# Mutating a minibinder against a YkgJ family protein

The binder covers a patch of helix, strand and loop on a YkgJ family cysteine cluster protein from a Candidatus Bathyarchaeota archaeon, where aromatic and aliphatic side chains lie among polar and charged neighbours. All structures and outcomes here are computed, and none is confirmed by experiment.

Target: MDTTEMLFVPWQRIADWKCTACGLCCRAYSVVLNFQEWLNIVKNYGVDKTVSGLDKLFIKRRSDGSCIFLYKFSNMYLCGIQHMKPKACKLWPFKVLSKPKFGYADEAVYRYRGNKLYVYADPMCPGIRYGKPTYEFANSTLREFVEIALGVRRAQYKTTADLGFLQLNVPFRF

Starting binder, 77 residues: NEEEELSKEEQFEELLEILEKMKEKLKFKDLKRAMSIFINEVKSLIEKYGDNIPDDKMVFKAAKELKRLNIIIKADQ

The two are predicted to dock like this:
Amino acid sequence: MDTTEMLFVPWQRIADWKCTACGLCCRAYSVVLNFQEWLNIVKNYGVDKTVSGLDKLFIKRRSDGSCIFLYKFSNMYLCGIQHMKPKACKLWPFKVLSKPKFGYADEAVYRYRGNKLYVYADPMCPGIRYGKPTYEFANSTLREFVEIALGVRRAQYKTTADLGFLQLNVPFRF
Amino acid sequence: NEEEELSKEEQFEELLEILEKMKEKLKFKDLKRAMSIFINEVKSLIEKYGDNIPDDKMVFKAAKELKRLNIIIKADQ
């Protein structure tokens, strides 16, 4: 990764992807909320966990820039609202676009049920393994990201961390 | 097992529930009255528009007011 000059990598250069619970996505971006997502956060955690900008609603960030819901357990960075994760967070590190905004169109094109899309990944994510796409990545993992982006899927199975979380029974604290 | 999407009208009804709870926590009579006026404004939008509420102004106004009131409520505790 150390000499990459691409802003975003077309998906056909990616062998597979797996969340490593590194927490970079929770530190790198302000999370934009739609109205229903904002209501759910306010109702369950209080309005002080949110910030309104000029024309957007966001999750509050701590003074160090990290998401207010990010927490460290053992050596993993975890989301304290995993059960109600915003759509923006479900999609990272991938971008699913209708136009080849970041170039390399022939390597970014992804066809889904008659839709011609262009899929890229943020190279900051350490869960990316570069190479020719595996069958499972192209047809299962990335398909799930595409379906979430298009609104035909909300549940995550392949596009989230595989944590032994249920075995630890760890309470969330904010 | 995904949370069902709420209609626009249902989203604003949930907003009203939040606003009513915040009003109950206010100590100052003038703030309670101002909050009641705002709550009635939201109710009027729901009655007039239903699922067609133009939500861009009211959503951001509500977010701003709830943030301010939360600061006041916390300072009084």
């Amino acid at each position: 990764m150390d000499t990459t000059e691409m802003l975003f990598v077309p998906w056909q250069r990616i062998a597979d992807w797996k969340c490593t619970a590194c927490g970079l996505c929770c530190r790198a971006y302000s999370v934009v909320l739609n109205f229903q997502e904002w209501l759910n956060i306010v109702k369950n955690y209080g309005v002080d966990k949110t910030v309104s900008g000029l024309d957007k609603l966001f999750i509050k960030r701590r003074s160090d820039g990290s998401c207010i819901f990010l927490y460290k357990f053992s050596n993993m960075y975890l989301c304290g609202i995993q059960h109600m994760k915003p759509k923006a967070c479900k999609l990272w590190p991938f971008k699913v676009l209708s136009k080849p905004k970041f170039g390399y169109a022939d390597e970014a094109v992804y066809r889904y049920r008659g839709n011609k899309l262009y899929v890229y990944a943020d190279p900051m994510c350490p869960g990316i393994r570069y190479g020719k796409p595996t069958y499972e990545f192209a047809n299962s993992t990335l398909r799930e990201f595409v379906e979430i982006a298009l609104g035909v899927r909300r549940a995550q199975y392949k596009t989230t961390a595989d944590l032994g979380f249920l075995q630890l029974n760890v309470p969330f604290r904010f | 097992n995904e949370e069902e999407e709420l209609s626009k009208e249902e989203q604003f009804e949930e907003l009203l529930e939040i606003l009513e709870k915040m009003k109950e926590k206010l100590k100052f009579k003038d703030l309670k009255r101002a909050m009641s006026i705002f709550i009635n404004e939201v109710k009027s939008l729901i009655e007039k528009y239903g699922d067609n509420i133009p939500d861009d102004k009211m959503v951001f106004k509500a977010a701003k007011e709830l943030k301010r009131l939360n600061i006041i409520i916390k300072a009084d505790q």

The binder's helix 1 lies against target F35, W38, L39 and V42. Its helix 3 shares target F35 and W38 and extends to target V47, T50 and L57, while its N-terminal loop runs past target Q36. Each round mutates the running best, initially this starting design. Residues belong to the binder unless marked as the target's.

1. When you put E5L, L6Q and F12Y into the binder, predicted affinity falls sharply. Beforehand, loop residue E5 grazes target Q36 and R154, L6 holds target Q36 through packing and a backbone hydrogen bond, and F12 in helix 1 meets target F35. The variant cannot be placed reliably, so no single mutation can be blamed.

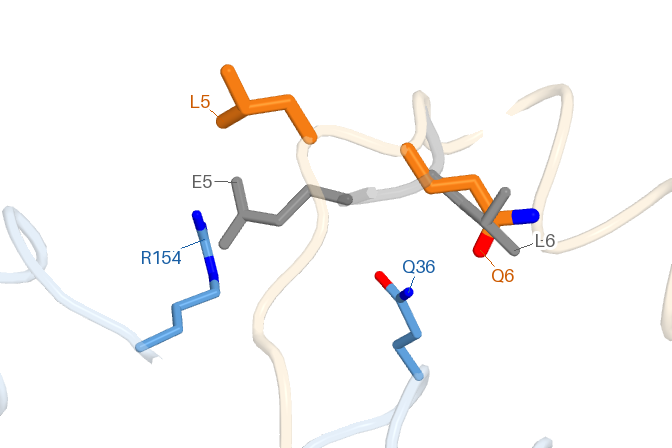
L6Q and E5L overlaid on the earlier pose near target Q36 and R154, with old side chains gray, new ones orange and target residues blue. These views use one predicted model apiece and draw its polar contacts as dashes; the description keeps to bonds found in a majority of the models.

2. Variant Q11Y/V59Y/A63F is modelled as a severely compromised binder. In the running best, Q11 in helix 1 rests against target F35, Q36 and L39, while V59 and A63 in helix 3 touch target F35 and W38, respectively. Three added rings may crowd this patch, though no dependable pose shows it.

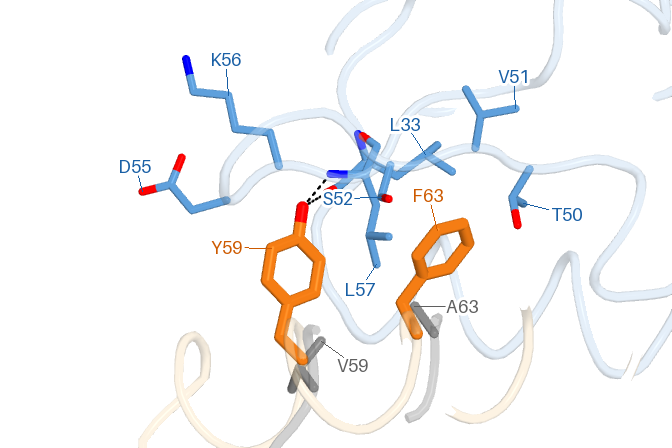
A63F and V59Y with target T50, V51, S52 and L57.

3. Q11F, V59L and A63I on the binder: predicted binding far down versus the running best. The same positions around target F35 and W38 receive different bulky, nonpolar side chains, and the placement is again uncertain. Simply adding hydrophobic bulk at all three appears unhelpful.

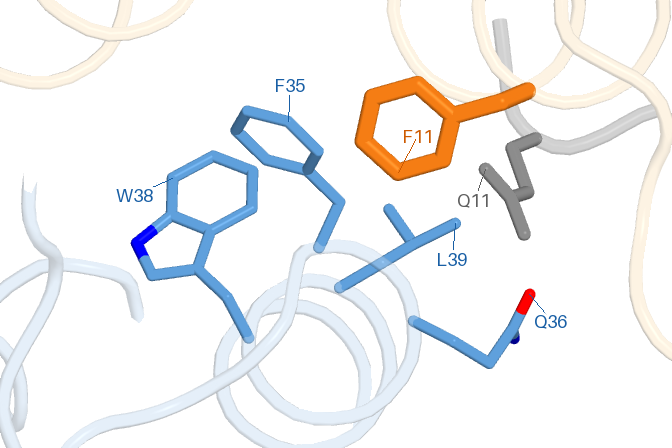
Q11F with target F35, Q36, W38 and L39.

4. The E14D/L15R/L66V variant's predicted affinity, compared with that of the running best, is much lower. Originally, E14 forms a salt bridge with target K43, L15 nestles among target F35, W38 and L39, and L66 covers target W38 and V47. No convincing complex emerges. Placing arginine's charge in a hydrophobic cluster is a plausible cause, although it is not tested alone.

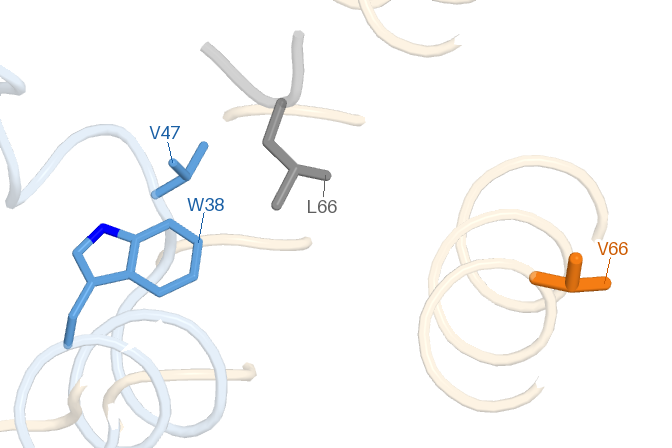
L66V overlaid on the earlier pose beside target W38 and V47.

5. When you put E14T into the binder, predicted affinity rises. This helix 1 position trades its salt bridge with target K43 for packing against target L39, while E2 loses touch with target A155. Exposed salt bridges often contribute little because water competes for both partners, so threonine's small nonpolar surface may be worth more here. E14T is carried forward.

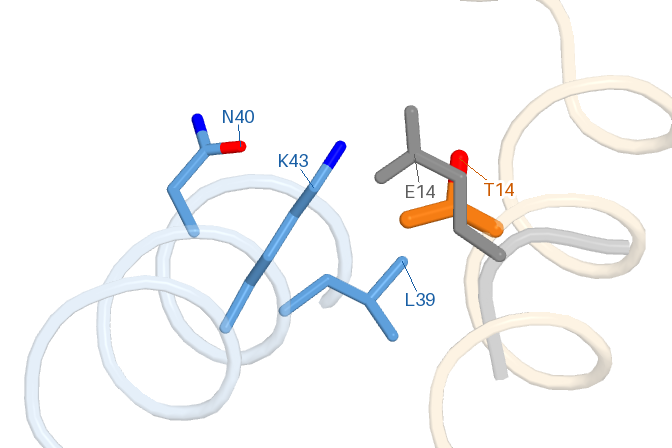
E14T with target L39, N40 and K43.

6. Variant M22Y/A63H/N70D is modelled as an improved binder. In helix 1, M22 has no stable partner, whereas Y22 leans on target V47 and hydrogen-bonds to its backbone. In helix 3, H63 keeps alanine's contact with target W38, adds target V51, S52 and L57, and hydrogen-bonds to target T50. D70 still touches target V47 but brings negative charge near target D48. The two polar rings plausibly outweigh that repulsion, and all three mutations join the running best.

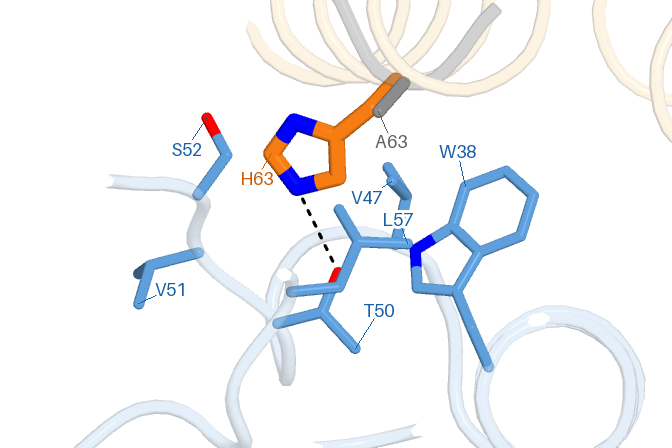
A63H with target W38, T50, V51, S52 and L57.

7. Y22G on the binder: predicted binding down versus the running best. Glycine loses both the packing and the hydrogen bond to target V47, and a few contacts shift elsewhere. This single change supports a role for tyrosine, although glycine may also loosen the helix. Y22 stays.

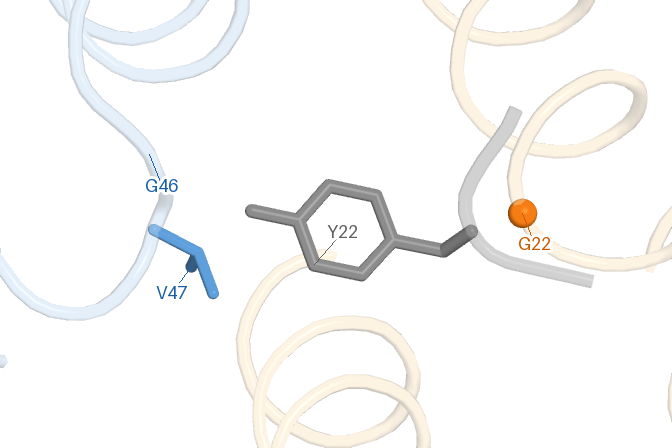
Y22G with target G46 and V47.

8. The F12M/T14N/Y22W variant's computed affinity is far below that of the running best. These helix 1 mutations replace the residues touching target F35, L39 and V47, respectively. With no trustworthy pose for the variant, the contacts cannot say which replacement matters.

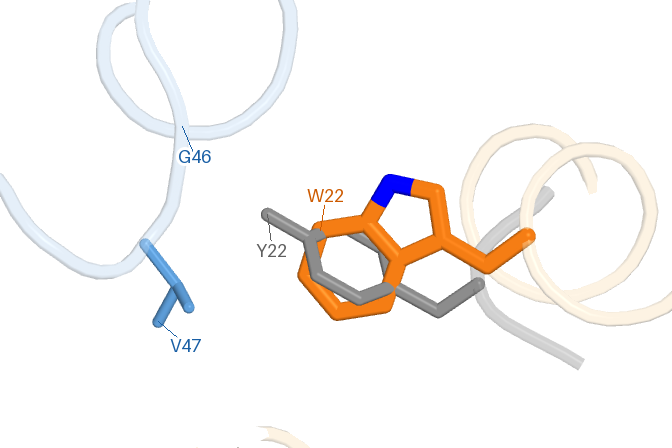
Y22W overlaid on the earlier pose beside target G46 and V47.

9. When you put E5Y, L6A and L15F into the binder, expected affinity drops steeply. In the running best, E5 forms a salt bridge with target R154 and L6 holds target Q36, but neither replacement keeps a lasting contact. F15 still meets target F35, W38 and L39, though the binder sits differently. Either the released loop or the larger ring could drive that shift.

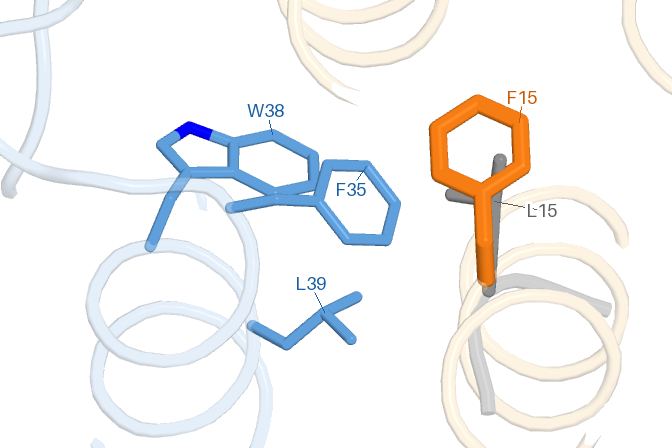
L15F with target F35, W38 and L39.

10. Variant A62L is predicted to be a much weaker binder. Alanine and leucine at this helix 3 position both just brush target W38. Elsewhere, L15 loses target W38, while E2 gains target H83 and M84 and V59 gains target L57. The extra bulk may disturb neighbouring packing, but the contacts do not fully explain so large a loss.

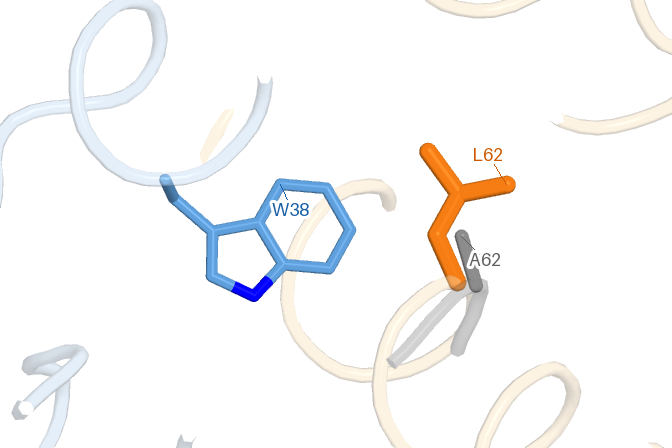
A62L with target W38.

11. E4L, Q11R and Y22W on the binder: modelled binding far down versus the running best. L4 retains the backbone hydrogen bond to target Q36. R11 stays against target F35 and L39 but loses glutamine's hydrogen bond to target Q36, and W22 touches target V47 without bonding to its backbone. I18 and F60 also lose some packing. Together, these changes suggest that covering the same surface is insufficient when polar groups no longer pair up.

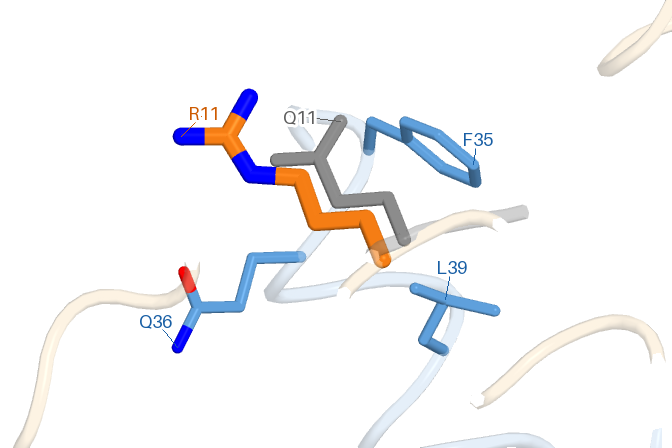
Q11R with target F35, Q36 and L39.

12. The E2P/E5P/D55E variant's predicted affinity is higher than that of the running best. E2 has no persistent contact at this stage, whereas P2 touches target M84 and makes backbone hydrogen bonds to target Q36 and N40. P5 gives up the salt bridge with target R154 but keeps the packing. In helix 3, the longer E55 reaches target F35, which binder D55 does not. Proline restricts backbone motion and may hold the loop in a suitable shape, though the contributions are not separated. All three mutations are carried forward.

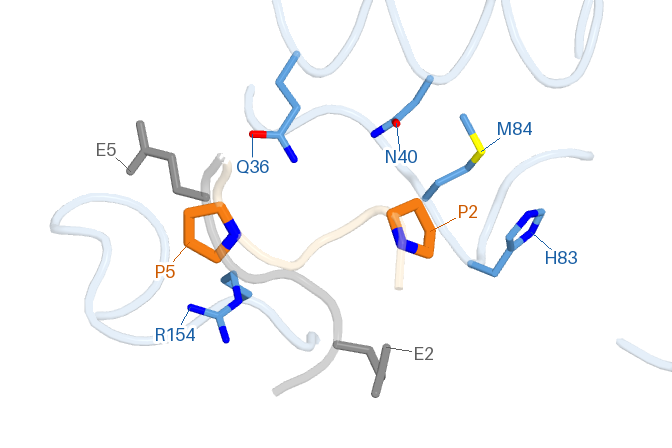
E2P and E5P near target Q36, N40, M84 and R154, with the old binder overlaid on the new pose.

13. When you put E3L, Q11D and K67R into the binder, predicted affinity falls greatly. L3 exchanges a salt bridge with target K90 and a backbone hydrogen bond to target R154 for packing against target V152 and R154. D11 loses target Q36, and the backbone bonds from P2 and E4 disappear. R67 keeps lysine's bond to the backbone of target T50 but approaches the positive target K60. Loop displacement and repulsion may both contribute.

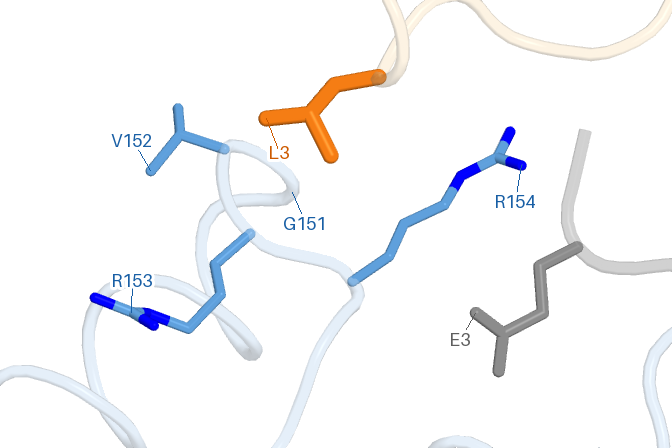
E3L near target V152 and R154, with the old binder overlaid on the new pose.

14. Variant E4Q/T14I/H63L is computed to be a much poorer binder. In the running best, E4's backbone bonds to target Q36, T14 touches target L39, and H63 fits between target W38 and the strand carrying target T50. Leucine cannot reproduce histidine's hydrogen bond, a possible cause that the variant's uncertain placement leaves unconfirmed.

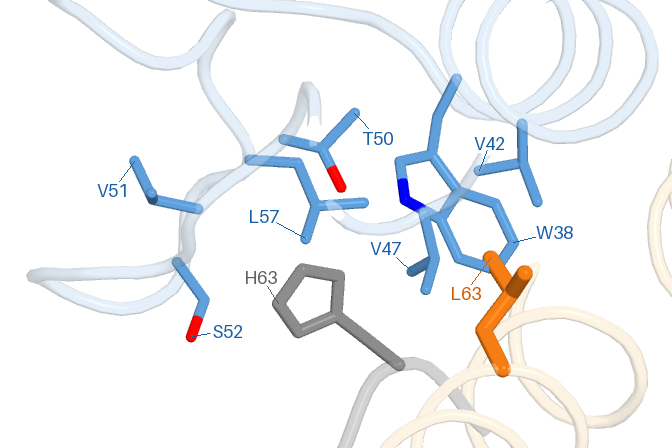
H63L overlaid on the earlier pose among target W38, T50, S52 and L57.

15. P2N, V59L and L66N on the binder: expected binding far down versus the running best. The mutations remove the proline beside target M84, enlarge the valine on target F35, and put a polar amide where leucine covers target W38 and V47. No reliable arrangement is found, so lost loop rigidity and poorer hydrophobic fit remain conjectures.

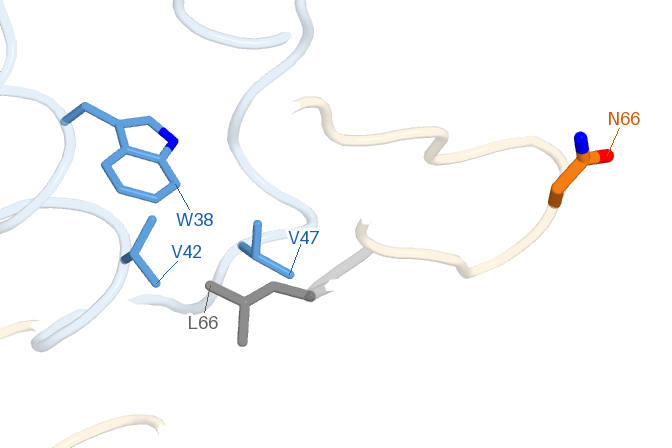
L66N overlaid on the earlier pose beside target W38, V42 and V47.

16. The E4L/Y22F/A62E variant's modelled affinity is much lower than that of the running best. E4L changes a residue whose backbone bonds to target Q36, Y22F removes the hydroxyl available to the backbone of target V47, and A62E adds bulk and charge near target W38. The last two echo earlier losses, but there is no dependable pose to distinguish them.

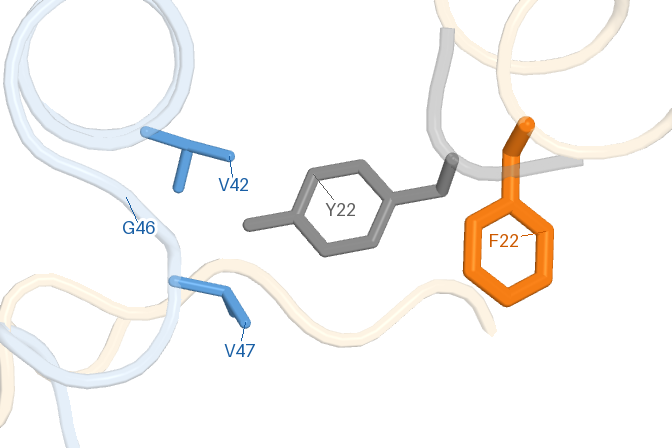
Y22F overlaid on the earlier pose beside target V42, G46 and V47.

The overall best is the round 12 design, which carries E2P, E5P, E14T, M22Y, D55E, A63H and N70D. Its interface is modelled with confidence, and it is predicted to bind far better than the start.

Final binder: NPEEPLSKEEQFETLLEILEKYKEKLKFKDLKRAMSIFINEVKSLIEKYGDNIPEDKMVFKAHKELKRLDIIIKADQ

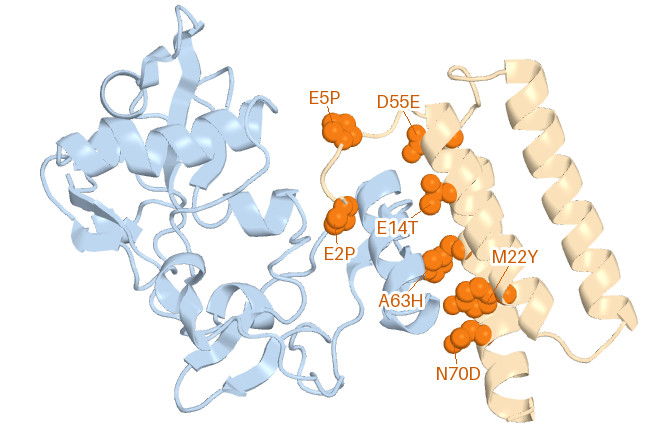
The whole final complex, with the target pale blue, the binder pale orange and side chains that differ from the start as orange spheres.

Against this target, the predictions favor closely fitted nonpolar side chains over target F35, W38, L39, V42, V47 and L57, supplied by binder F12, L15, I18, V59, F60 and L66. Beside them, they favor residues that both pack and hydrogen-bond: tyrosine at 22 for target V47 and, on evidence from combined mutations, histidine at 63 for target T50. Threonine is preferred to glutamate at 14, and alanine to leucine at 62.

At the edges, the favored design keeps Q11 and a proline-containing loop against target Q36, with salt bridges from E3, E17 and K74 to target K90, K43 and D48, respectively. The predictions argue against bulk at 62 and against stripping the side chain from 22. More tentatively, since these changes come only in groups, they discourage replacing Q11, enlarging V59, making positions 15 or 66 polar, and giving up the hydrogen bonds of Y22, H63 or the loop.